Engineer: The target is snaclec agkicetin-C subunit beta-like, from Labridae: MEAVLVKENKTWEEALEYCRDRQSDLVSLMFEAAQKEVLKISNNSQTAQVWTGLRNLADSWLWVDGEKMMYQAWKGDEMPRCPALRHRCGALLPKEGRWESWDCTKKLNFVCHKFGGGN

The starting antibody Fv, numbered sequentially along each chain, is: VH: QVQLVESGGGVVQPGRSLRLSCAASGFTLSSYNMHWVRQAPGKGLEWVAIIRRLFGRQYYADSVKGRFTISRDNSKNTLHLQMNSLRAEDTAIYYCARIPTGYYGGNDSSDGFVWGQGTTVTVSS VL: QSVLTQPPSVSEAPRQRVTISCSGSSSNIDLGDVNWYQQFPGKAPKLLIYYANKRASGVSDRFSGSKSGTSASLAISGLQSEDEAYYYCAAWDSSRFRMVFGGGTKLTVL

Folding the sequences together gives this model.
């Protein structure tokens, strides 16, 4: 997997915009192998968590890039139901290898998919 | 500039195969999710298949699963639809399309949507 | 059998306003990724509205879109004879993991 850790502190929406301005998206962790690759690069993160493409919309957790959610790694082994309004973004905890709902307004390092090259 | 052009349609007998091509210009195919959508005579639009930019993952409508294969040739910047075991109900105009399929589209623009003009497939005895 | 439900036809007099409805579910319309297409006979679909309410480049401001929950609407004001066409709503469905279309609505300008 060709993912990019961005060592800039941004809200979830700012991080999404950053990735999408570069013909990419916030990372989807659709397989265990994809998560392992992202965990490796996330060891260099300056924040305890990193933003991912996990987003709760219409009471459903989704990958914002539209990828199918087949693999899950929620902290506590349970998908968060009815998260608080500000906690509808998903962060990866690199040390634990787990996902958690988090305050979307917090500024974290984040992971994009490989940037688009154009042409 | 940004353009999709379909080809490979024709008249074939039931049970036969046909391969559609879609030439893309003005953008790199592998950087986008690409779709085939069809329209039978006098009917509405029906989604057929997608190939996603990440890992080339492929998904199909139930009506074509196991018979059709979507693929892309990145060196030629072309999308393909291999159609095997064709049936009368596969008769349609087939469109190649670039359609965004992500969520929370704050940065997206209408330039992300591109349709070809279609190629006609007729399956008859 | 369409996942998204549209009226088969609507009609209205010139210069008037018409709305076309599209009913779906929490796995498609409610997610906000609703597109509207205009199609003339023998032509490819043309994008009018994307993400429920954003007008595509070059589309007249007489066209507008909205959504509420699991339903979406396309509104056309100042009707003109050249607006006679078929109109389709479309969305990506997260539970079926496929694109879904409405059955189409034929607009007649009286």
């Amino acid at each position: 997997m060709e993912a990019v850790l961005v060592k800039e502190n941004k809200t979830w929406e700012e991080a999404l915009e950053y990735c999408r301005d570069r013909q990419s998206d916030l990372v989807s962790l659709m397989f265990e192998a994809a998560q392992k690759e992202v965990l490796k690069i996330s060891n260099n993160s300056q924040t305890a968590q990193v933003w991912t493409g996990l987003r709760n919309l219409a009471d459903s957790w989704l990958w914002v890039d539209g990828e199918k959610m087949m693999y899950q790694a929620w902290k506590g082994d349970e998908m968060p139901r009815c998260p608080a309004l500000r906690h509808r973004c998903g962060a990866l905890l690199p040390k634990e290898g787990r996902w958690e709902s988090w305050d979307c307004t917090k500024k974290l390092n984040f992971v994009c998919h490989k940037f688009g090259g154009g042409n | 500039q940004v353009q999709l052009v379909e080809s490979g349609g024709g008249v074939v007998q039931p049970g036969r195969s046909l391969r559609l091509s879609c030439a893309a210009s003005g953008f790199t195919l592998s950087s986008y999710n690409m779709h085939w959508v069809r329209q039978a005579p006098g009917k509405g639009l029906e989604w057929v298949a997608i190939i996603r930019r990440l890992f080339g993952r492929q998904y199909y409508a139930d009506s074509v699963k196991g018979r059709f294969t979507i693929s892309r040739d990145n060196s030629k910047n072309t999308l393909h639809l291999q159609m095997n075991s064709l049936r009368a109900e596969d008769t349609a105009i087939y469109y190649c399309a670039r359609i965004p399929t992500g969520y929370y589209g704050g940065n997206d623009s209408s330039d992300g949507f591109v349709w070809g003009q279609g190629t006609t497939v007729t399956v008859s005895s | 059998q369409s996942v998204l439900t549209q009226p088969p036809s609507v009609s209205e007099a010139p210069r008037q306003r018409v709305t076309i409805s599209c009913s779906g579910s929490s796995s498609n319309i409610d997610l906000g990724d609703v597109n509207w297409y205009q199609q003339f006979p023998g032509k490819a679909p043309k994008l009018l509205i994307y993400y429920a309410n954003k007008r595509a480049s070059g589309v007249s401001d007489r066209f507008s879109g909205s959504k509420s929950g699991t339903s979406a609407s396309l509104a056309i004001s100042g009707l003109q004879s050249e607006d006679e066409a078929y109109y389709y709503c479309a969305a990506w469905d997260s539970s079926r993991f496929r694109m879904v279309f409405g059955g189409g609505t034929k607009l007649t300008v009286l």

Analyst: All structures and binding effects here are computed, with nothing measured.

Engineer: What does light p.Phe97Tyr do?

Analyst: It ranks far lower. Phe97, in CDR-L3, rests against target Gly66, Glu67 and Lys68. With the added hydroxyl the antibody cannot be placed reliably, so the cause is unclear.

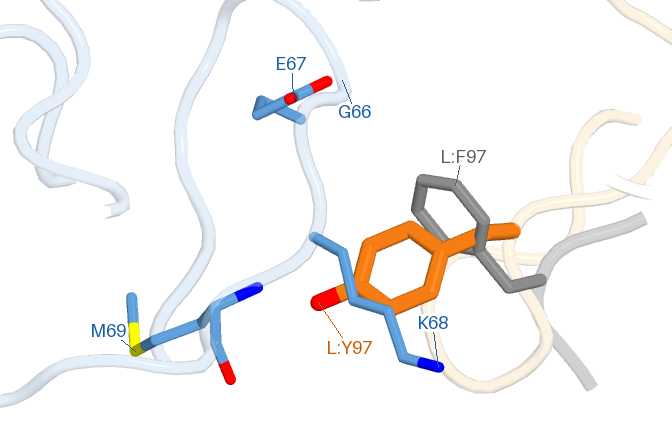
Light p.Phe97Tyr overlaid on the earlier pose near target Gly66, Glu67 and Lys68, with the old side chain gray, the new orange and the target blue. Dashes in these pictures mark polar contacts in a single prediction; a bond that most other predictions lack is treated as absent in the text.

Engineer: And heavy p.Arg52Gln, in CDR-H2?

Analyst: That is predicted to be very damaging. Arg52 forms a salt bridge with target Glu67 and hydrogen-bonds to the Asp65 backbone. The mutant's pose is uncertain, but shorter, neutral glutamine cannot supply that charge pairing.

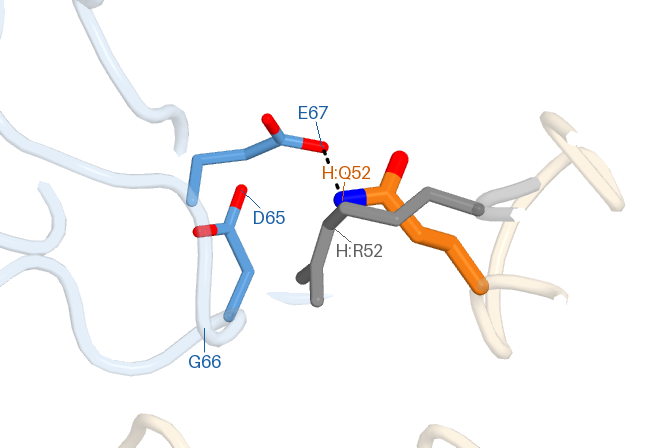
Heavy p.Arg52Gln beside target Asp65, Gly66 and Glu67.

Engineer: How about heavy p.Tyr104Glu, in CDR-H3?

Analyst: It is predicted to bind much worse. Tyr104 lies against target Trp12, Leu16, Arg55 and Leu57 and hydrogen-bonds to Glu13. No dependable pose emerges for glutamate, whose charge probably suits this largely hydrophobic patch poorly.

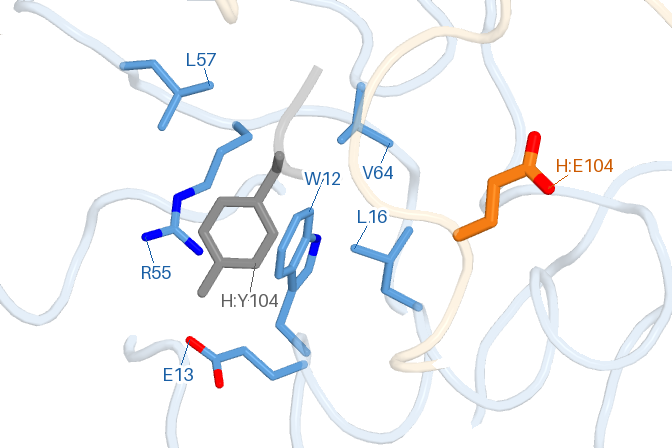
Heavy p.Tyr104Glu overlaid on the earlier pose near target Trp12, Glu13, Leu16 and Leu57.

Engineer: What about light p.Asp30Glu, in CDR-L1?

Analyst: It is predicted to be tolerated, ranking about level. Either acid touches target Ala58, and a new hydrogen bond from the heavy Gly105 backbone to target Arg20 brings no evident gain. The starting sequence remains the working design.

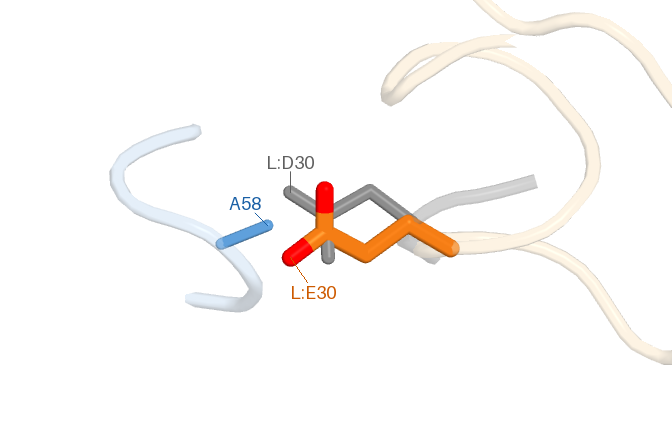
Light p.Asp30Glu beside target Ala58.

Engineer: Suppose heavy p.Asn107His and p.Asp108Tyr come together in CDR-H3?

Analyst: The modelled interaction gets much stronger, and both enter the working design. Asn107 touched target Glu17 and hydrogen-bonded to Asp21; histidine instead bonds to Glu13 and lies along the helix by Leu16, Glu17 and Arg20. Asp108 had no lasting contact, whereas tyrosine hydrogen-bonds to target Arg20 and Asp25. Light Trp92 also gains a bond to the target Gly66 backbone. This design cannot divide the credit between the mutations.

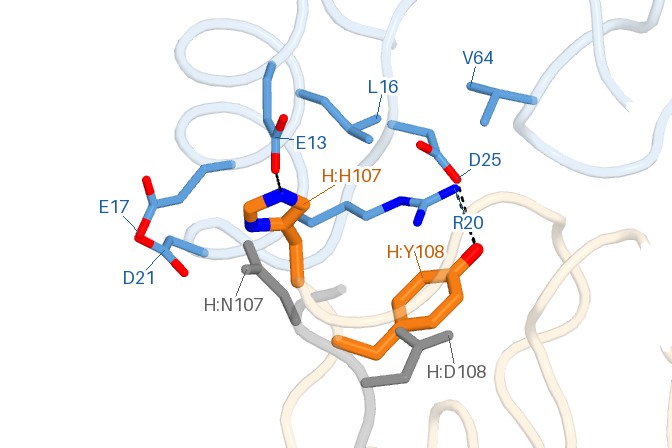
Heavy p.Asn107His and p.Asp108Tyr near target Glu13, Leu16, Glu17, Arg20, Asp21 and Asp25.

Engineer: And heavy p.Phe55Gly with p.Tyr59Ser, in CDR-H2?

Analyst: The pair ranks far lower, with no trustworthy pose. Phe55 covers target Met1, Met30 and Phe31, while Tyr59 only grazes Lys68. Losing the hydrophobic cover is a plausible cause, but neither mutation is isolated.

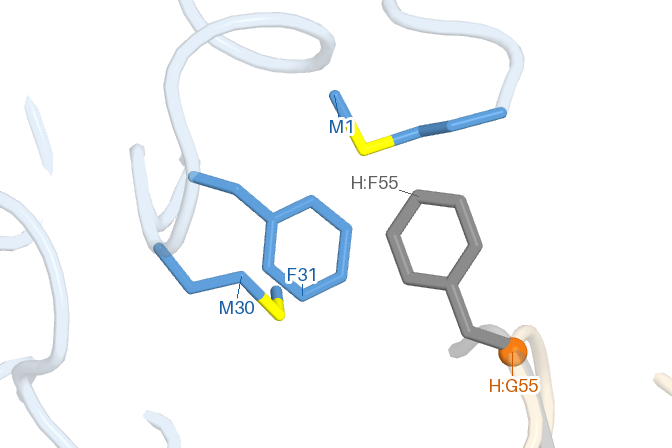
Heavy p.Phe55Gly overlaid on the earlier pose near target Met1, Met30 and Phe31.

Engineer: What happens with heavy p.Tyr104Leu?

Analyst: It is predicted to bind better and joins the working design. Leucine gives up the hydrogen bond to target Glu13 but keeps Trp12, Leu16, Arg55 and Leu57, adds Val64, and retains the backbone bond to Arg20. Heavy Tyr103 now reaches target Leu57, though the light Trp92 bond disappears. Taken with the glutamate result, this suggests hydrophobic fit matters more here than a polar tip.

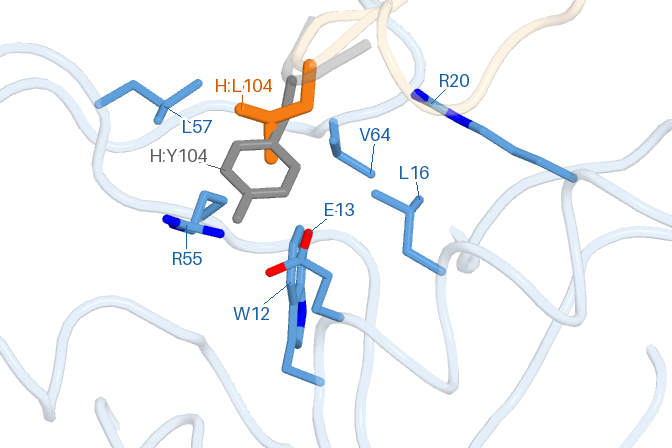
Heavy p.Tyr104Leu among target Trp12, Leu16, Arg55, Leu57 and Val64.

Engineer: How does heavy p.His107Asp fare?

Analyst: It is computed to be unfavorable. Histidine bonds to target Glu13 and contacts Leu16, while aspartate merely brushes Leu16, Glu17 and Arg20. It is probably too short, and the nearby glutamates may repel it.

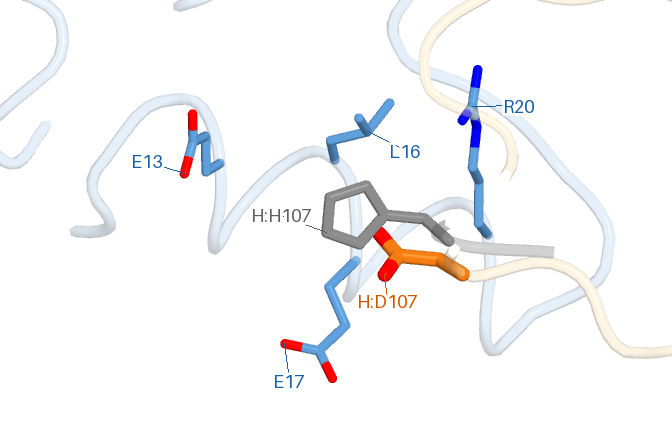
Heavy p.His107Asp near target Glu13, Leu16, Glu17 and Arg20.

Engineer: And heavy p.Tyr103Ser, also in CDR-H3?

Analyst: The modelled interaction gets weaker. The backbone hydrogen bonds to target Arg20 and Val64 survive, but contacts with Leu57, Leu62 and Gly66 go. The ring apparently supplies packing that serine cannot.

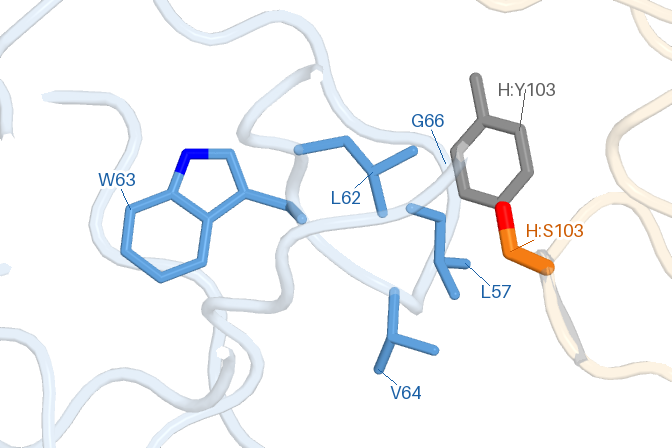
Heavy p.Tyr103Ser near target Leu57, Leu62, Val64 and Gly66.

Engineer: What does light p.Phe97Tyr do in the current working design?

Analyst: Here it ranks about the same. Tyrosine keeps phenylalanine's contacts with target Gly66, Glu67 and Lys68 and adds hydrogen bonds to the Gly66 and Lys68 backbones. These may only repay the cost of taking the hydroxyl out of water. Phe97 stays.

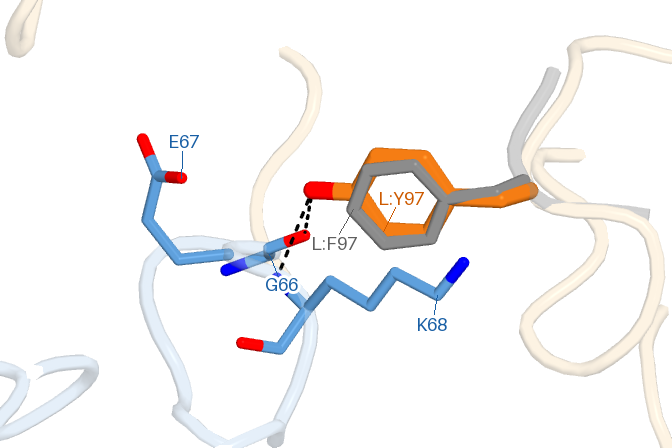
Light p.Phe97Tyr beside target Gly66, Glu67 and Lys68.

Engineer: What about heavy p.Gly105Glu, in CDR-H3?

Analyst: It is computed to be strongly unfavorable. Both residues only skim target Arg20, so the contacts do not explain it. The loop may need glycine's flexibility.

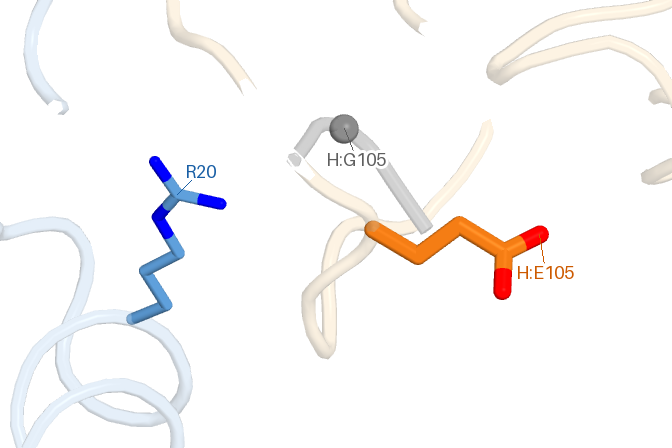
Heavy p.Gly105Glu near target Arg20.

Engineer: And heavy p.Gly102Ala, in the same loop?

Analyst: That is predicted to be advantageous, and the working design takes it. Glycine made only glancing contact with target Arg20, Val64, Asp65 and Gly66; alanine settles against Asp65. Heavy Arg52 gains a bond to the target Gly66 backbone, while heavy His107 and Arg53 lose theirs to target Glu13 and Lys114, respectively. The methyl may fill a small gap or steady the loop.

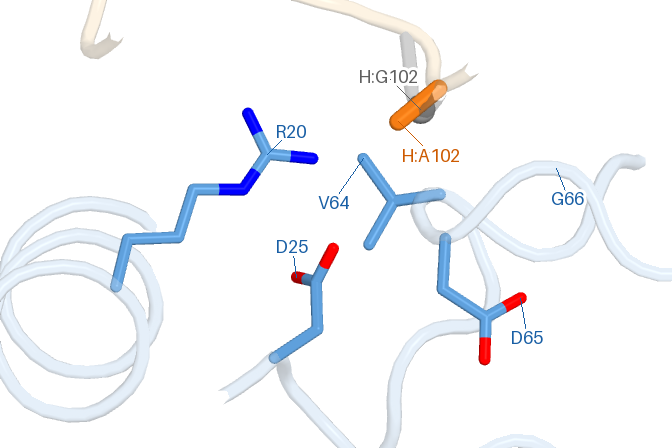
Heavy p.Gly102Ala near target Arg20, Val64, Asp65 and Gly66.

Engineer: What if heavy p.Tyr108Asp restores the original residue?

Analyst: It ranks lower. Tyrosine leans on target Arg20 and hydrogen-bonds to it, while aspartate holds no stable contact despite its complementary charge. So Tyr108 contributes in its own right, probably through reach and ring surface.

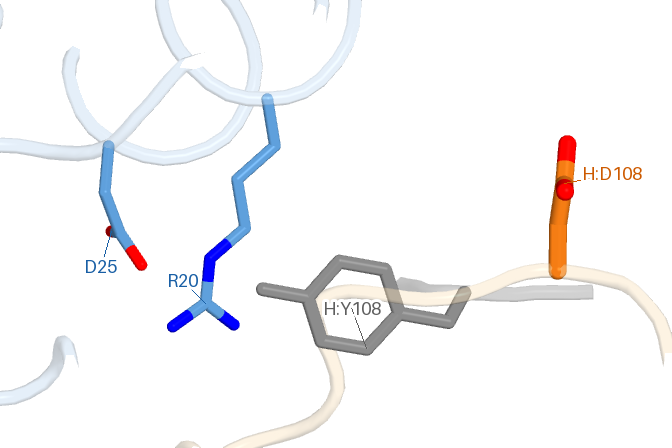
Heavy p.Tyr108Asp near target Arg20 and Asp25.

Engineer: And light p.Phe97Tyr with heavy Ala102 in place?

Analyst: Now it is predicted to bind far worse. Tyrosine keeps only target Lys68, losing Gly66 and Glu67. Heavy Leu54, Tyr59 and Ala102 also lose contact with target Glu67, Lys68 and Asp65, respectively. Whether the hydroxyl fits seems to depend on the rest of the antibody.

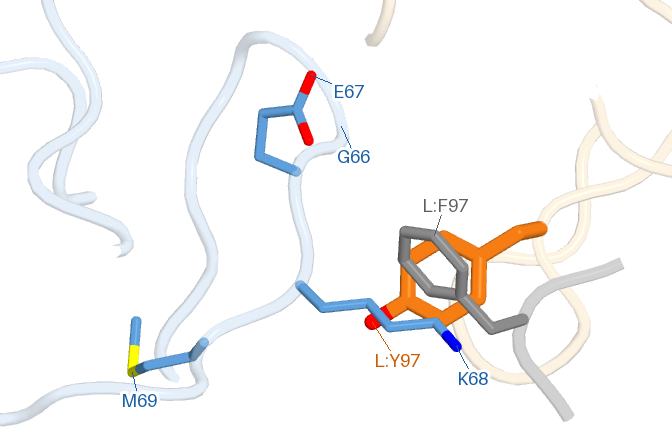
Light p.Phe97Tyr near target Gly66, Glu67, Lys68 and Met69.

Engineer: How about heavy p.Leu54Glu, in CDR-H2?

Analyst: The modelled interaction gets much weaker, and the pose becomes unreliable. Leu54 sits against target Glu67 and His113, so glutamate would likely put like charges side by side.

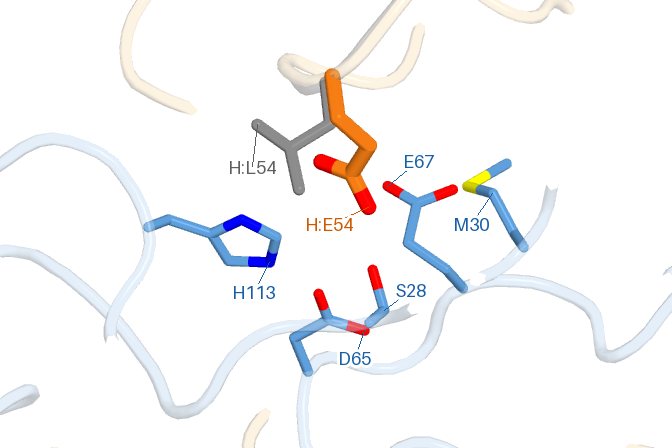
Heavy p.Leu54Glu overlaid on the earlier pose near target Asp65, Glu67 and His113.

Engineer: And light p.Phe97Asn?

Analyst: It ranks far lower, without a convincing pose. Small, polar asparagine presumably cannot replace the ring lying across target Gly66, Glu67 and Lys68.

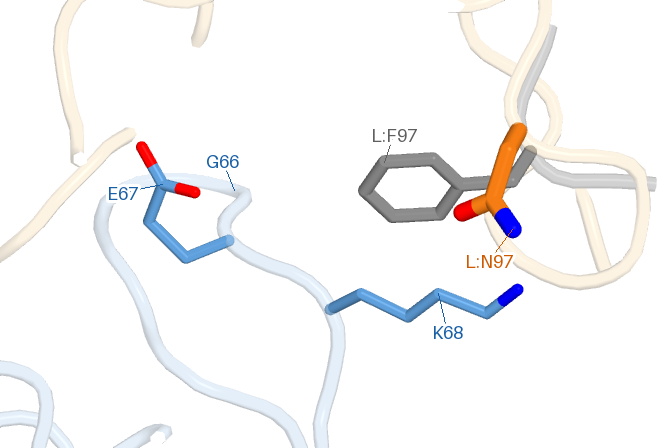
Light p.Phe97Asn overlaid on the earlier pose near target Gly66, Glu67 and Lys68.

Engineer: Which design is best overall?

Analyst: The one carrying heavy p.Gly102Ala, p.Tyr104Leu, p.Asn107His and p.Asp108Tyr, with the light chain unchanged. It ranks far above the start, and its interface is predicted with confidence: VH: QVQLVESGGGVVQPGRSLRLSCAASGFTLSSYNMHWVRQAPGKGLEWVAIIRRLFGRQYYADSVKGRFTISRDNSKNTLHLQMNSLRAEDTAIYYCARIPTAYLGGHYSSDGFVWGQGTTVTVSS VL: QSVLTQPPSVSEAPRQRVTISCSGSSSNIDLGDVNWYQQFPGKAPKLLIYYANKRASGVSDRFSGSKSGTSASLAISGLQSEDEAYYYCAAWDSSRFRMVFGGGTKLTVL

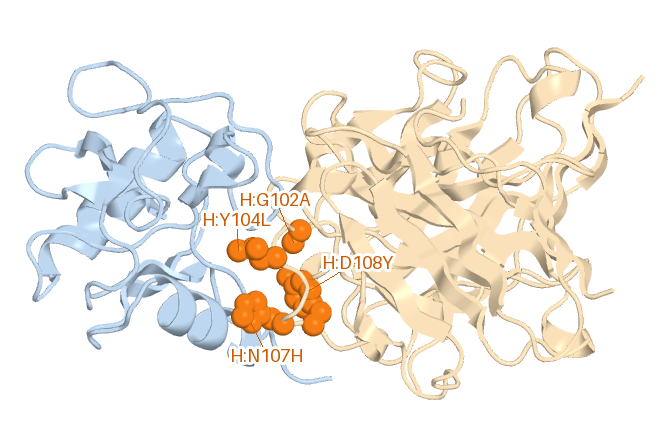
The final complex, with the target pale blue, the binder pale orange and the side chains that differ from the start as orange spheres.

Engineer: So what does this target want from a binder?

Analyst: The predictions favor hydrophobic cover from CDR-H3: leucine at heavy 104 against target Trp12, Leu57 and Val64, and tyrosine at heavy 103 over target Leu57 and Leu62. Along the target helix bearing Arg20, they favor histidine at heavy 107 and tyrosine at 108. Heavy 102 does better with alanine, and heavy 105 with glycine.

Around target Asp65 to Lys68, they favor arginine at heavy 52 for the salt bridge, leucine at heavy 54 and phenylalanine at light 97. Heavy Phe55 seems worth keeping over target Met30 and Phe31, although it is only changed as part of a pair.

They disfavor acidic side chains at heavy 54, 104, 105, 107 and 108, small polar replacements for the rings at heavy 103 and light 97, and tyrosine at light 97, which at best breaks even.